# Fitting a nanobody to a winged helix-turn-helix domain

A surface that mixes aromatic rings and leucines with charged side chains poses an awkward chemical problem: a binder has to cover the greasy parts without stranding the polar ones away from water. Here that surface spanned helices and strands of an ArnR1-like winged helix-turn-helix domain-containing protein from unclassified Nitrososphaerota.

Target sequence: MVHNNATVTDTLAIILASATGKGVSDKEIMSRTHLSYNYLLRYLTVLFQNVLIEYDESTNLLTTSEKGKRLLVTCKEIRKFIH

Starting nanobody: QVQLQESGGGLVMTGGSLRLSCAVSGRTSFILALAWFRQAPGKEREFVSGMEWMRGSTYSADSVKDRFTISRDKTKNTVYLQMNSLKPEDTAVYYCAAKVRYSDESRRSPDIYDYWGQGTQVTVSS

Residues are numbered sequentially along each chain, not by an antibody scheme. Nothing was tested at the bench; all structures and effects on binding were computed.

The nanobody began with its binding loops, CDR1, CDR2 and CDR3, all touching the target. In each round, a script mutated the best design so far, called the baseline.

## Round 1: Leu32→Arg, Tyr102→Arg and Asp104→Glu

Relative to the starting design, Leu32→Arg, Tyr102→Arg and Asp104→Glu made the predicted interaction far weaker. In CDR1, Leu32 had rested on the target's Phe48. In CDR3, Tyr102 had lain along the target's helical Asn38, Leu41 and Arg42, while Asp104 formed a salt bridge with that arginine. The variant could not be placed reliably. New positive charges beside hydrophobic groups may have hurt, but no mutation was isolated.

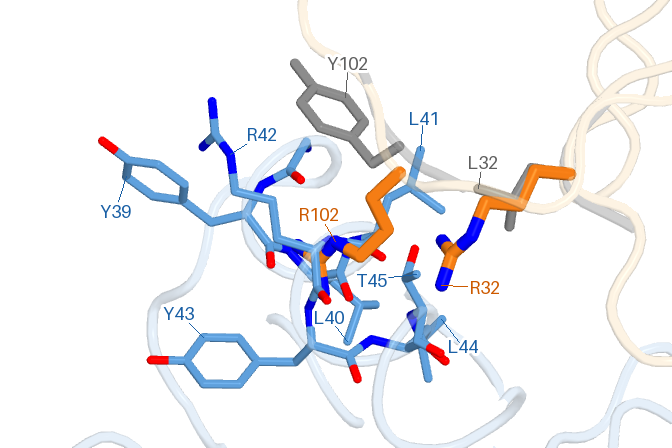
Tyr102→Arg and Leu32→Arg overlaid on the earlier pose near target Asn38 through Thr45, with old side chains gray, new ones orange and target residues blue. Only one of the repeated predictions is pictured each time, with dashes for its possible hydrogen bonds; a bond that most other predictions lack is treated as absent in the text.

## Round 2: Phe30→Gly

Phe30→Gly won on predicted binding and became the baseline. The CDR1 ring had leaned against the target's Phe48, which glycine only grazed, but the binder's neighboring Ser29 gained a hydrogen bond to the backbone of target Tyr55. Less bulk or greater flexibility may have let the loop settle against that strand.

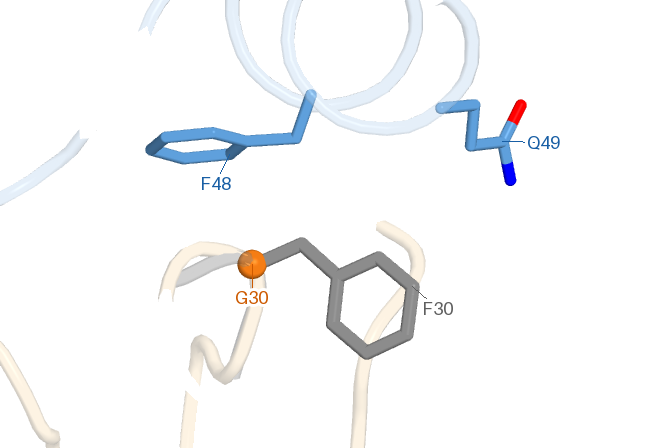
Phe30→Gly beside target Phe48 and Gln49.

## Round 3: Glu52→Gly

Glu52→Gly was a large predicted regression from the baseline. In CDR2, Glu52 had only brushed the target's Tyr37. With glycine, the nanobody adopted a different pose, in which this position lightly touched target Glu57. So faint an original contact hardly explains the loss, though the side chain may have helped hold the loop in shape.

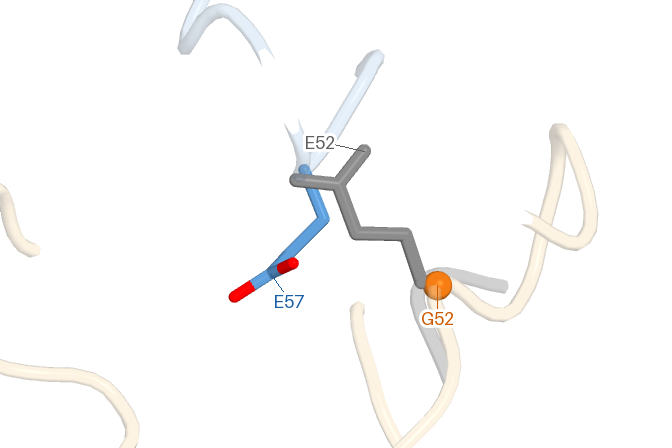
Glu52→Gly near target Glu57, with the old binder overlaid on the new pose.

## Round 4: Gly30→Phe, Met54→Gly and Val100→Ile

Gly30→Phe, Met54→Gly and Val100→Ile gave a much worse predicted binder, with no dependable placement. Met54 in CDR2 had nestled among the target's Tyr37, Leu44, Tyr55 and Leu62, a hydrophobic patch that glycine has no side chain to fill. That was a plausible cause, but the round also undid the helpful Gly30 and enlarged Val100, which had skimmed target Thr45 and Gln49.

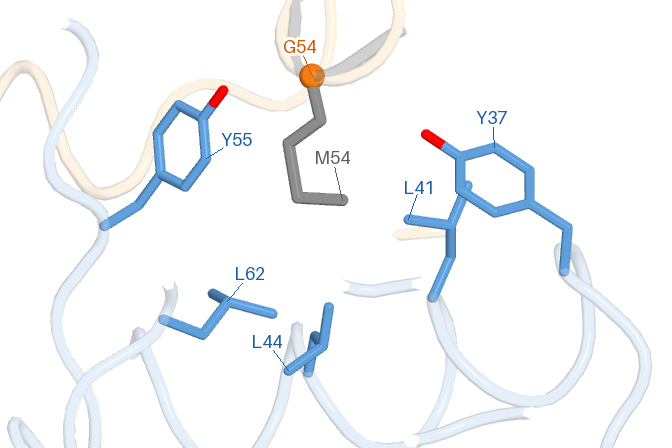
Met54→Gly overlaid on the earlier pose among target Tyr37, Leu41, Leu44, Tyr55 and Leu62.

## Round 5: Arg101→Thr

Calculations indicated that Arg101→Thr was roughly neutral toward complex formation, so the baseline kept arginine. That CDR3 residue had made glancing contact with the target's Thr45 and Gln49, whereas threonine sat against Thr45. The long, charged side chain apparently offered little that a short one could not.

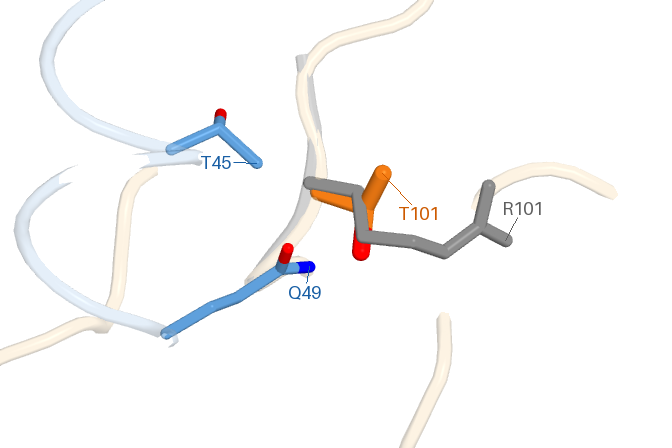
Arg101→Thr beside target Thr45 and Gln49.

## Round 6: Ser29→Pro, Gly30→Ile and Arg101→Ser

With Ser29→Pro, Gly30→Ile and Arg101→Ser, the nanobody was expected to bind worse. Ile30 met the target's Phe48 and Ser101 hydrogen-bonded to its Gln49, but proline, which cannot donate a hydrogen bond, lost serine's link to the target's Tyr55 backbone. In CDR2, Trp53 also lost its packing against target Tyr55, as did Met54 against Leu62. The losses seemingly outweighed the gains.

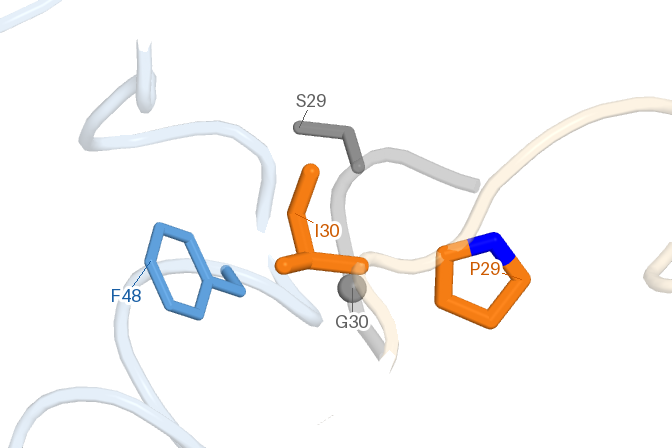
Ser29→Pro and Gly30→Ile near target Phe48, with the old binder overlaid on the new pose.

## Round 7: Tyr102→Trp

Compared with the baseline, Tyr102→Trp weakened the modelled interaction. Tryptophan kept the contacts with the target's Leu41 and Arg42 and the backbone hydrogen bond to Thr45, but no longer lay against Asn38. Its larger ring system probably matched this stretch of helix less well.

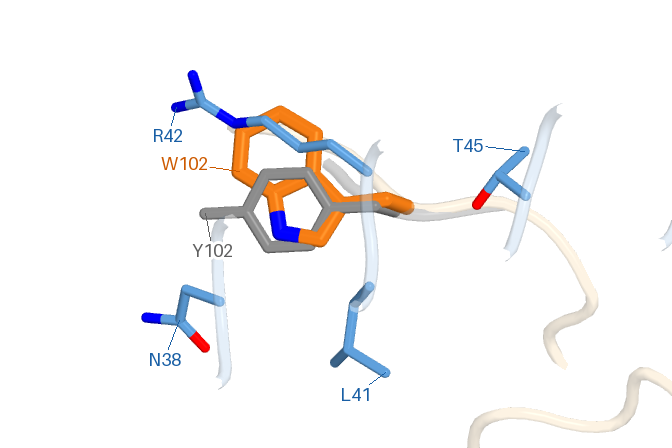
Tyr102→Trp with target Asn38, Leu41, Arg42 and Thr45.

## Round 8: Arg27→Glu

Arg27→Glu lost to the baseline on predicted binding. The CDR1 arginine had hydrogen-bonded to the backbone of target Phe48, while glutamate found no lasting partner. Arginine can donate to a backbone carbonyl and a carboxylate cannot, which may explain the result. Closer contact between the binder's Glu52 and target Tyr37 did not compensate.

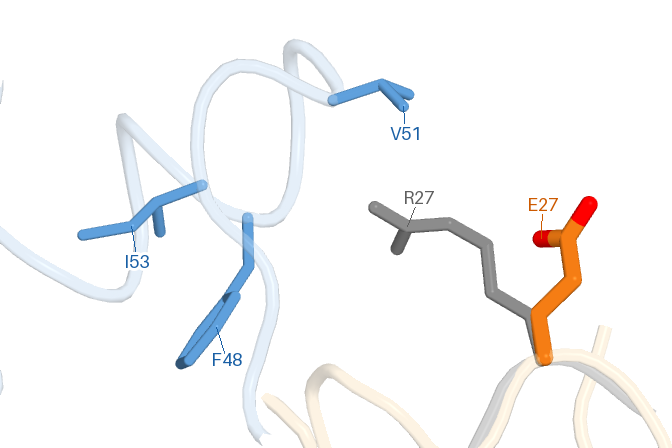
Arg27→Glu near target Phe48, Val51 and Ile53.

## Round 9: Leu32→Ile, Arg55→Lys and Asp104→Tyr

Leu32→Ile, Arg55→Lys and Asp104→Tyr marked a steep computed decline from the baseline. The binder's Arg55 had lain against target Tyr37 and formed a salt bridge with Asp26, while Asp104 paired with target Arg42. Tyrosine could not supply that negative charge, and isoleucine changed the shape facing target Phe48. Without a trustworthy pose, the blame could not be divided.

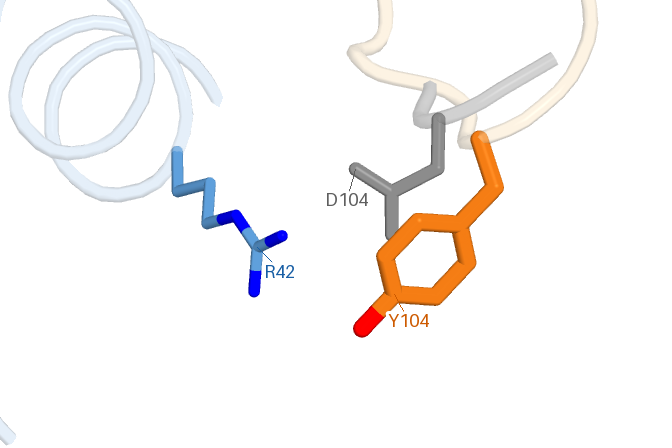
Asp104→Tyr overlaid on the earlier pose beside target Arg42.

## Round 10: Thr28→Asn, Val100→Leu and Tyr102→Arg

Thr28→Asn, Val100→Leu and Tyr102→Arg produced a far poorer predicted binder whose position was uncertain. Thr28 had only grazed the target's Glu57, and Val100 its Thr45 and Gln49. Tyr102 had been much more engaged, making its replacement the likeliest cause, although this round alone could not establish that.

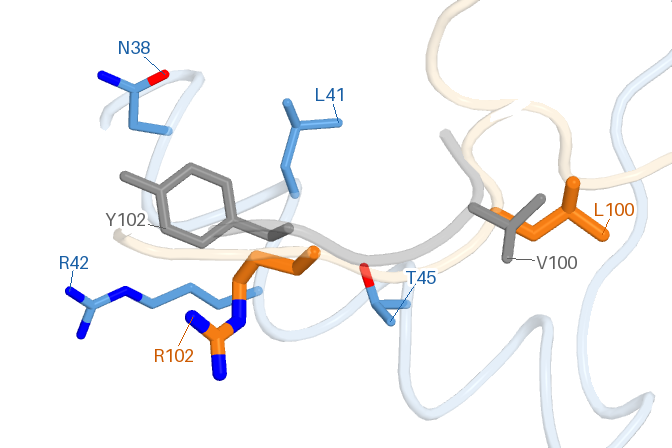
Tyr102→Arg and Val100→Leu with target Asn38, Leu41, Arg42 and Thr45.

## Round 11: Gly30→Trp, Glu52→Val and Trp53→Phe

In the calculations, Gly30→Trp, Glu52→Val and Trp53→Phe strongly disfavored complex formation. Trp53 had rested against the target's Tyr55 and hydrogen-bonded to its Glu57, and a phenylalanine ring has no equivalent donor. Bulk also returned to binder position 30, and position 52 lost its carboxylate. Any of these could have mattered, and no convincing pose emerged.

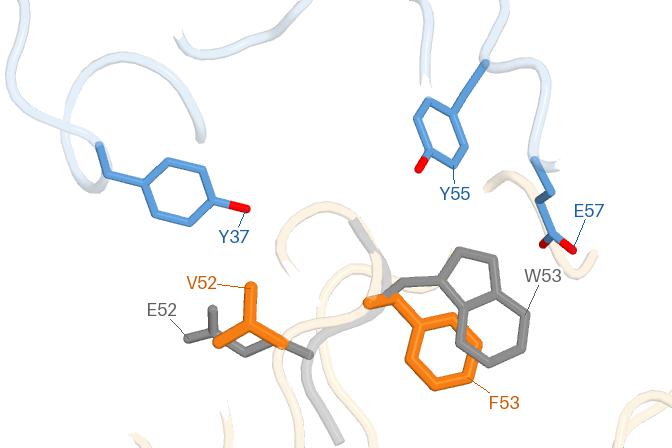
Trp53→Phe and Glu52→Val with target Tyr37, Tyr55 and Glu57.

## Round 12: Glu52→Asp, Arg55→Gln and Glu105→Arg

With Glu52→Asp, Arg55→Gln and Glu105→Arg, the nanobody was predicted to bind better, and all three joined Gly30 in the baseline. The shorter Asp52 pressed against the target's Tyr37 and hydrogen-bonded to it. Gln55 stayed against that ring and replaced the salt bridge to target Asp26 with a hydrogen bond. CDR3 position 105 had no persistent contact before or after. A closer fit around Tyr37 was a reasonable explanation, though the credit belonged to the set.

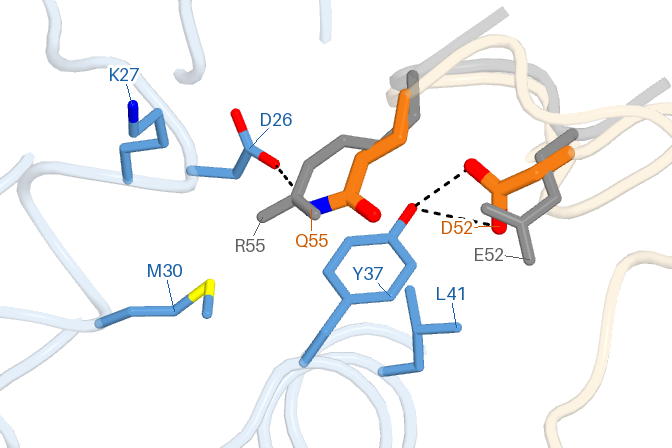
Arg55→Gln and Glu52→Asp with target Asp26, Lys27, Met30, Tyr37 and Leu41.

## Round 13: Ser109→Thr

Ser109→Thr left the predicted interaction about as strong as the baseline's, and serine stayed. Neither side chain at this CDR3 position consistently reached the target, so the extra methyl group presumably had little to act on.

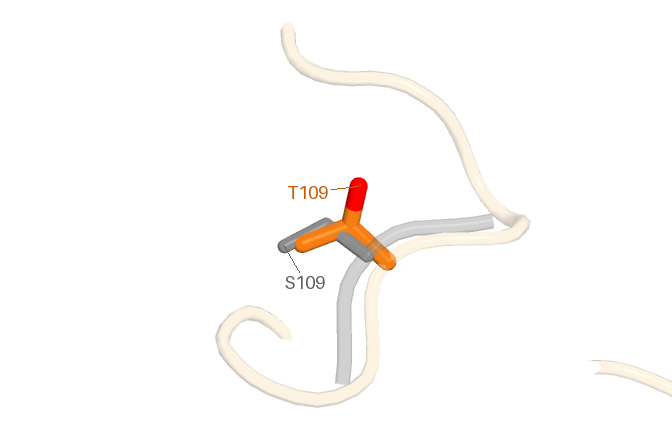
Ser109→Thr, with no target residue near enough to draw.

## Round 14: Ser29→Tyr, Met54→Leu and Tyr102→Trp

Ser29→Tyr, Met54→Leu and Tyr102→Trp lost heavily on predicted binding, leaving the pose unresolved. Trp102 had already been unfavorable alone. In addition, a bulky ring replaced the serine bonded to target Tyr55, and branched leucine replaced flexible methionine at the hydrophobic patch. Either might have deepened the loss.

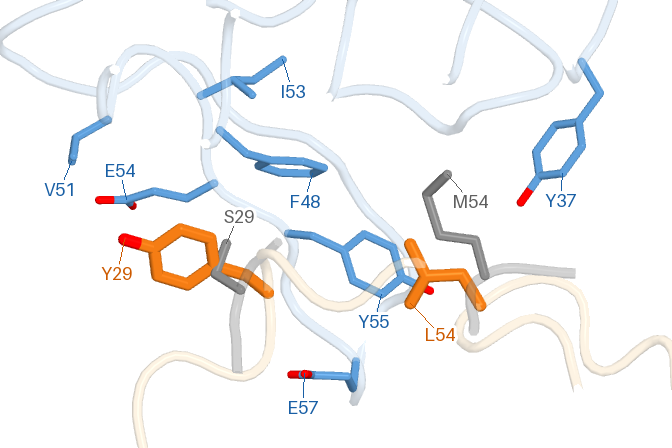
Met54→Leu and Ser29→Tyr overlaid on the earlier pose near target residues including Tyr37, Phe48, Glu54 and Tyr55.

## Round 15: Ser57→Thr, Lys99→Gln and Arg101→Asn

Ser57→Thr, Lys99→Gln and Arg101→Asn were a computed improvement on the baseline and were carried forward. Asn101 sat against the target's Thr45, as arginine had in the outgoing baseline. Binder positions 57 in CDR2 and 99 in CDR3 made no regular contact either way. The framework's Lys74 gained a hydrogen bond to the backbone of target Glu57, suggesting an indirect adjustment, but the mutated residues' own contacts did not explain the gain.

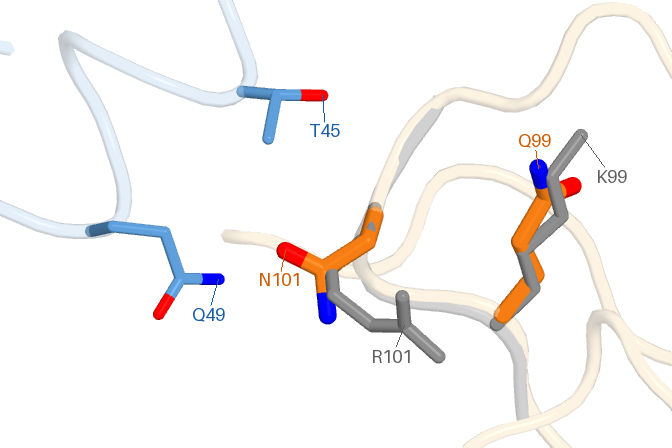
Arg101→Asn and Lys99→Gln with target Thr45 and Gln49.

## Round 16: Tyr102→Arg

Tyr102→Arg alone made a far worse predicted binder that could not be positioned with confidence. Tyrosine had covered the target's Asn38, Leu41 and Arg42, with a backbone hydrogen bond to Thr45. Arginine probably sacrificed the ring's fit while bringing positive charge toward Arg42, which may also account for much of the loss in rounds 1 and 10.

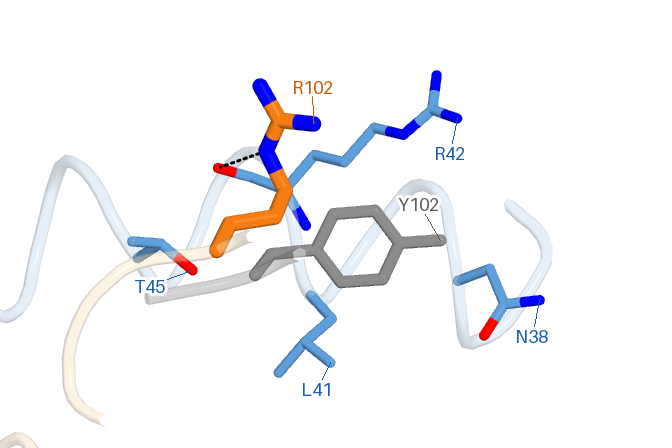
Tyr102→Arg with target Asn38, Leu41, Arg42 and Thr45.

## The resulting design

The best design came from round 15 and carried Phe30→Gly, Glu52→Asp, Arg55→Gln, Ser57→Thr, Lys99→Gln, Arg101→Asn and Glu105→Arg. It was predicted to bind far better than the start, with a confidently modelled interface.

Final sequence: QVQLQESGGGLVMTGGSLRLSCAVSGRTSGILALAWFRQAPGKEREFVSGMDWMQGTTYSADSVKDRFTISRDKTKNTVYLQMNSLKPEDTAVYYCAAQVNYSDRSRRSPDIYDYWGQGTQVTVSS

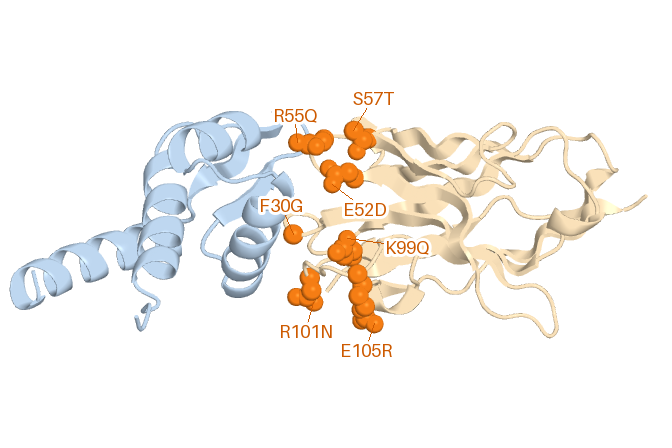
The final complex, with the target pale blue, the binder pale orange and side chains that differ from the start as orange spheres.

## What this target wants

The predictions favored hydrophobic contacts ringed by hydrogen bonds. The clearest preference was for tyrosine at binder position 102, along the target helix bearing Leu41 and Arg42. The best design also kept flexible Met54 in the hydrophobic patch, Trp53 against target Tyr55 and Glu57, Leu32 on target Phe48, and acidic Asp104 opposite target Arg42. These were only mutated in combinations, so their individual importance remained an inference.

In CDR1, the predictions favored hydrogen-bonding Arg27 and Ser29 facing the target's backbone, with glycine at position 30. In CDR2, they favored a set that placed short, acidic Asp52 and polar Gln55 around target Tyr37. Binder positions 101 and 109 tolerated small polar replacements.

The mutations to avoid, on predicted binding, were arginine at binder position 102 and glycine at 52 above all, followed by tryptophan at 102, glutamate at 27 and a return to phenylalanine at 30.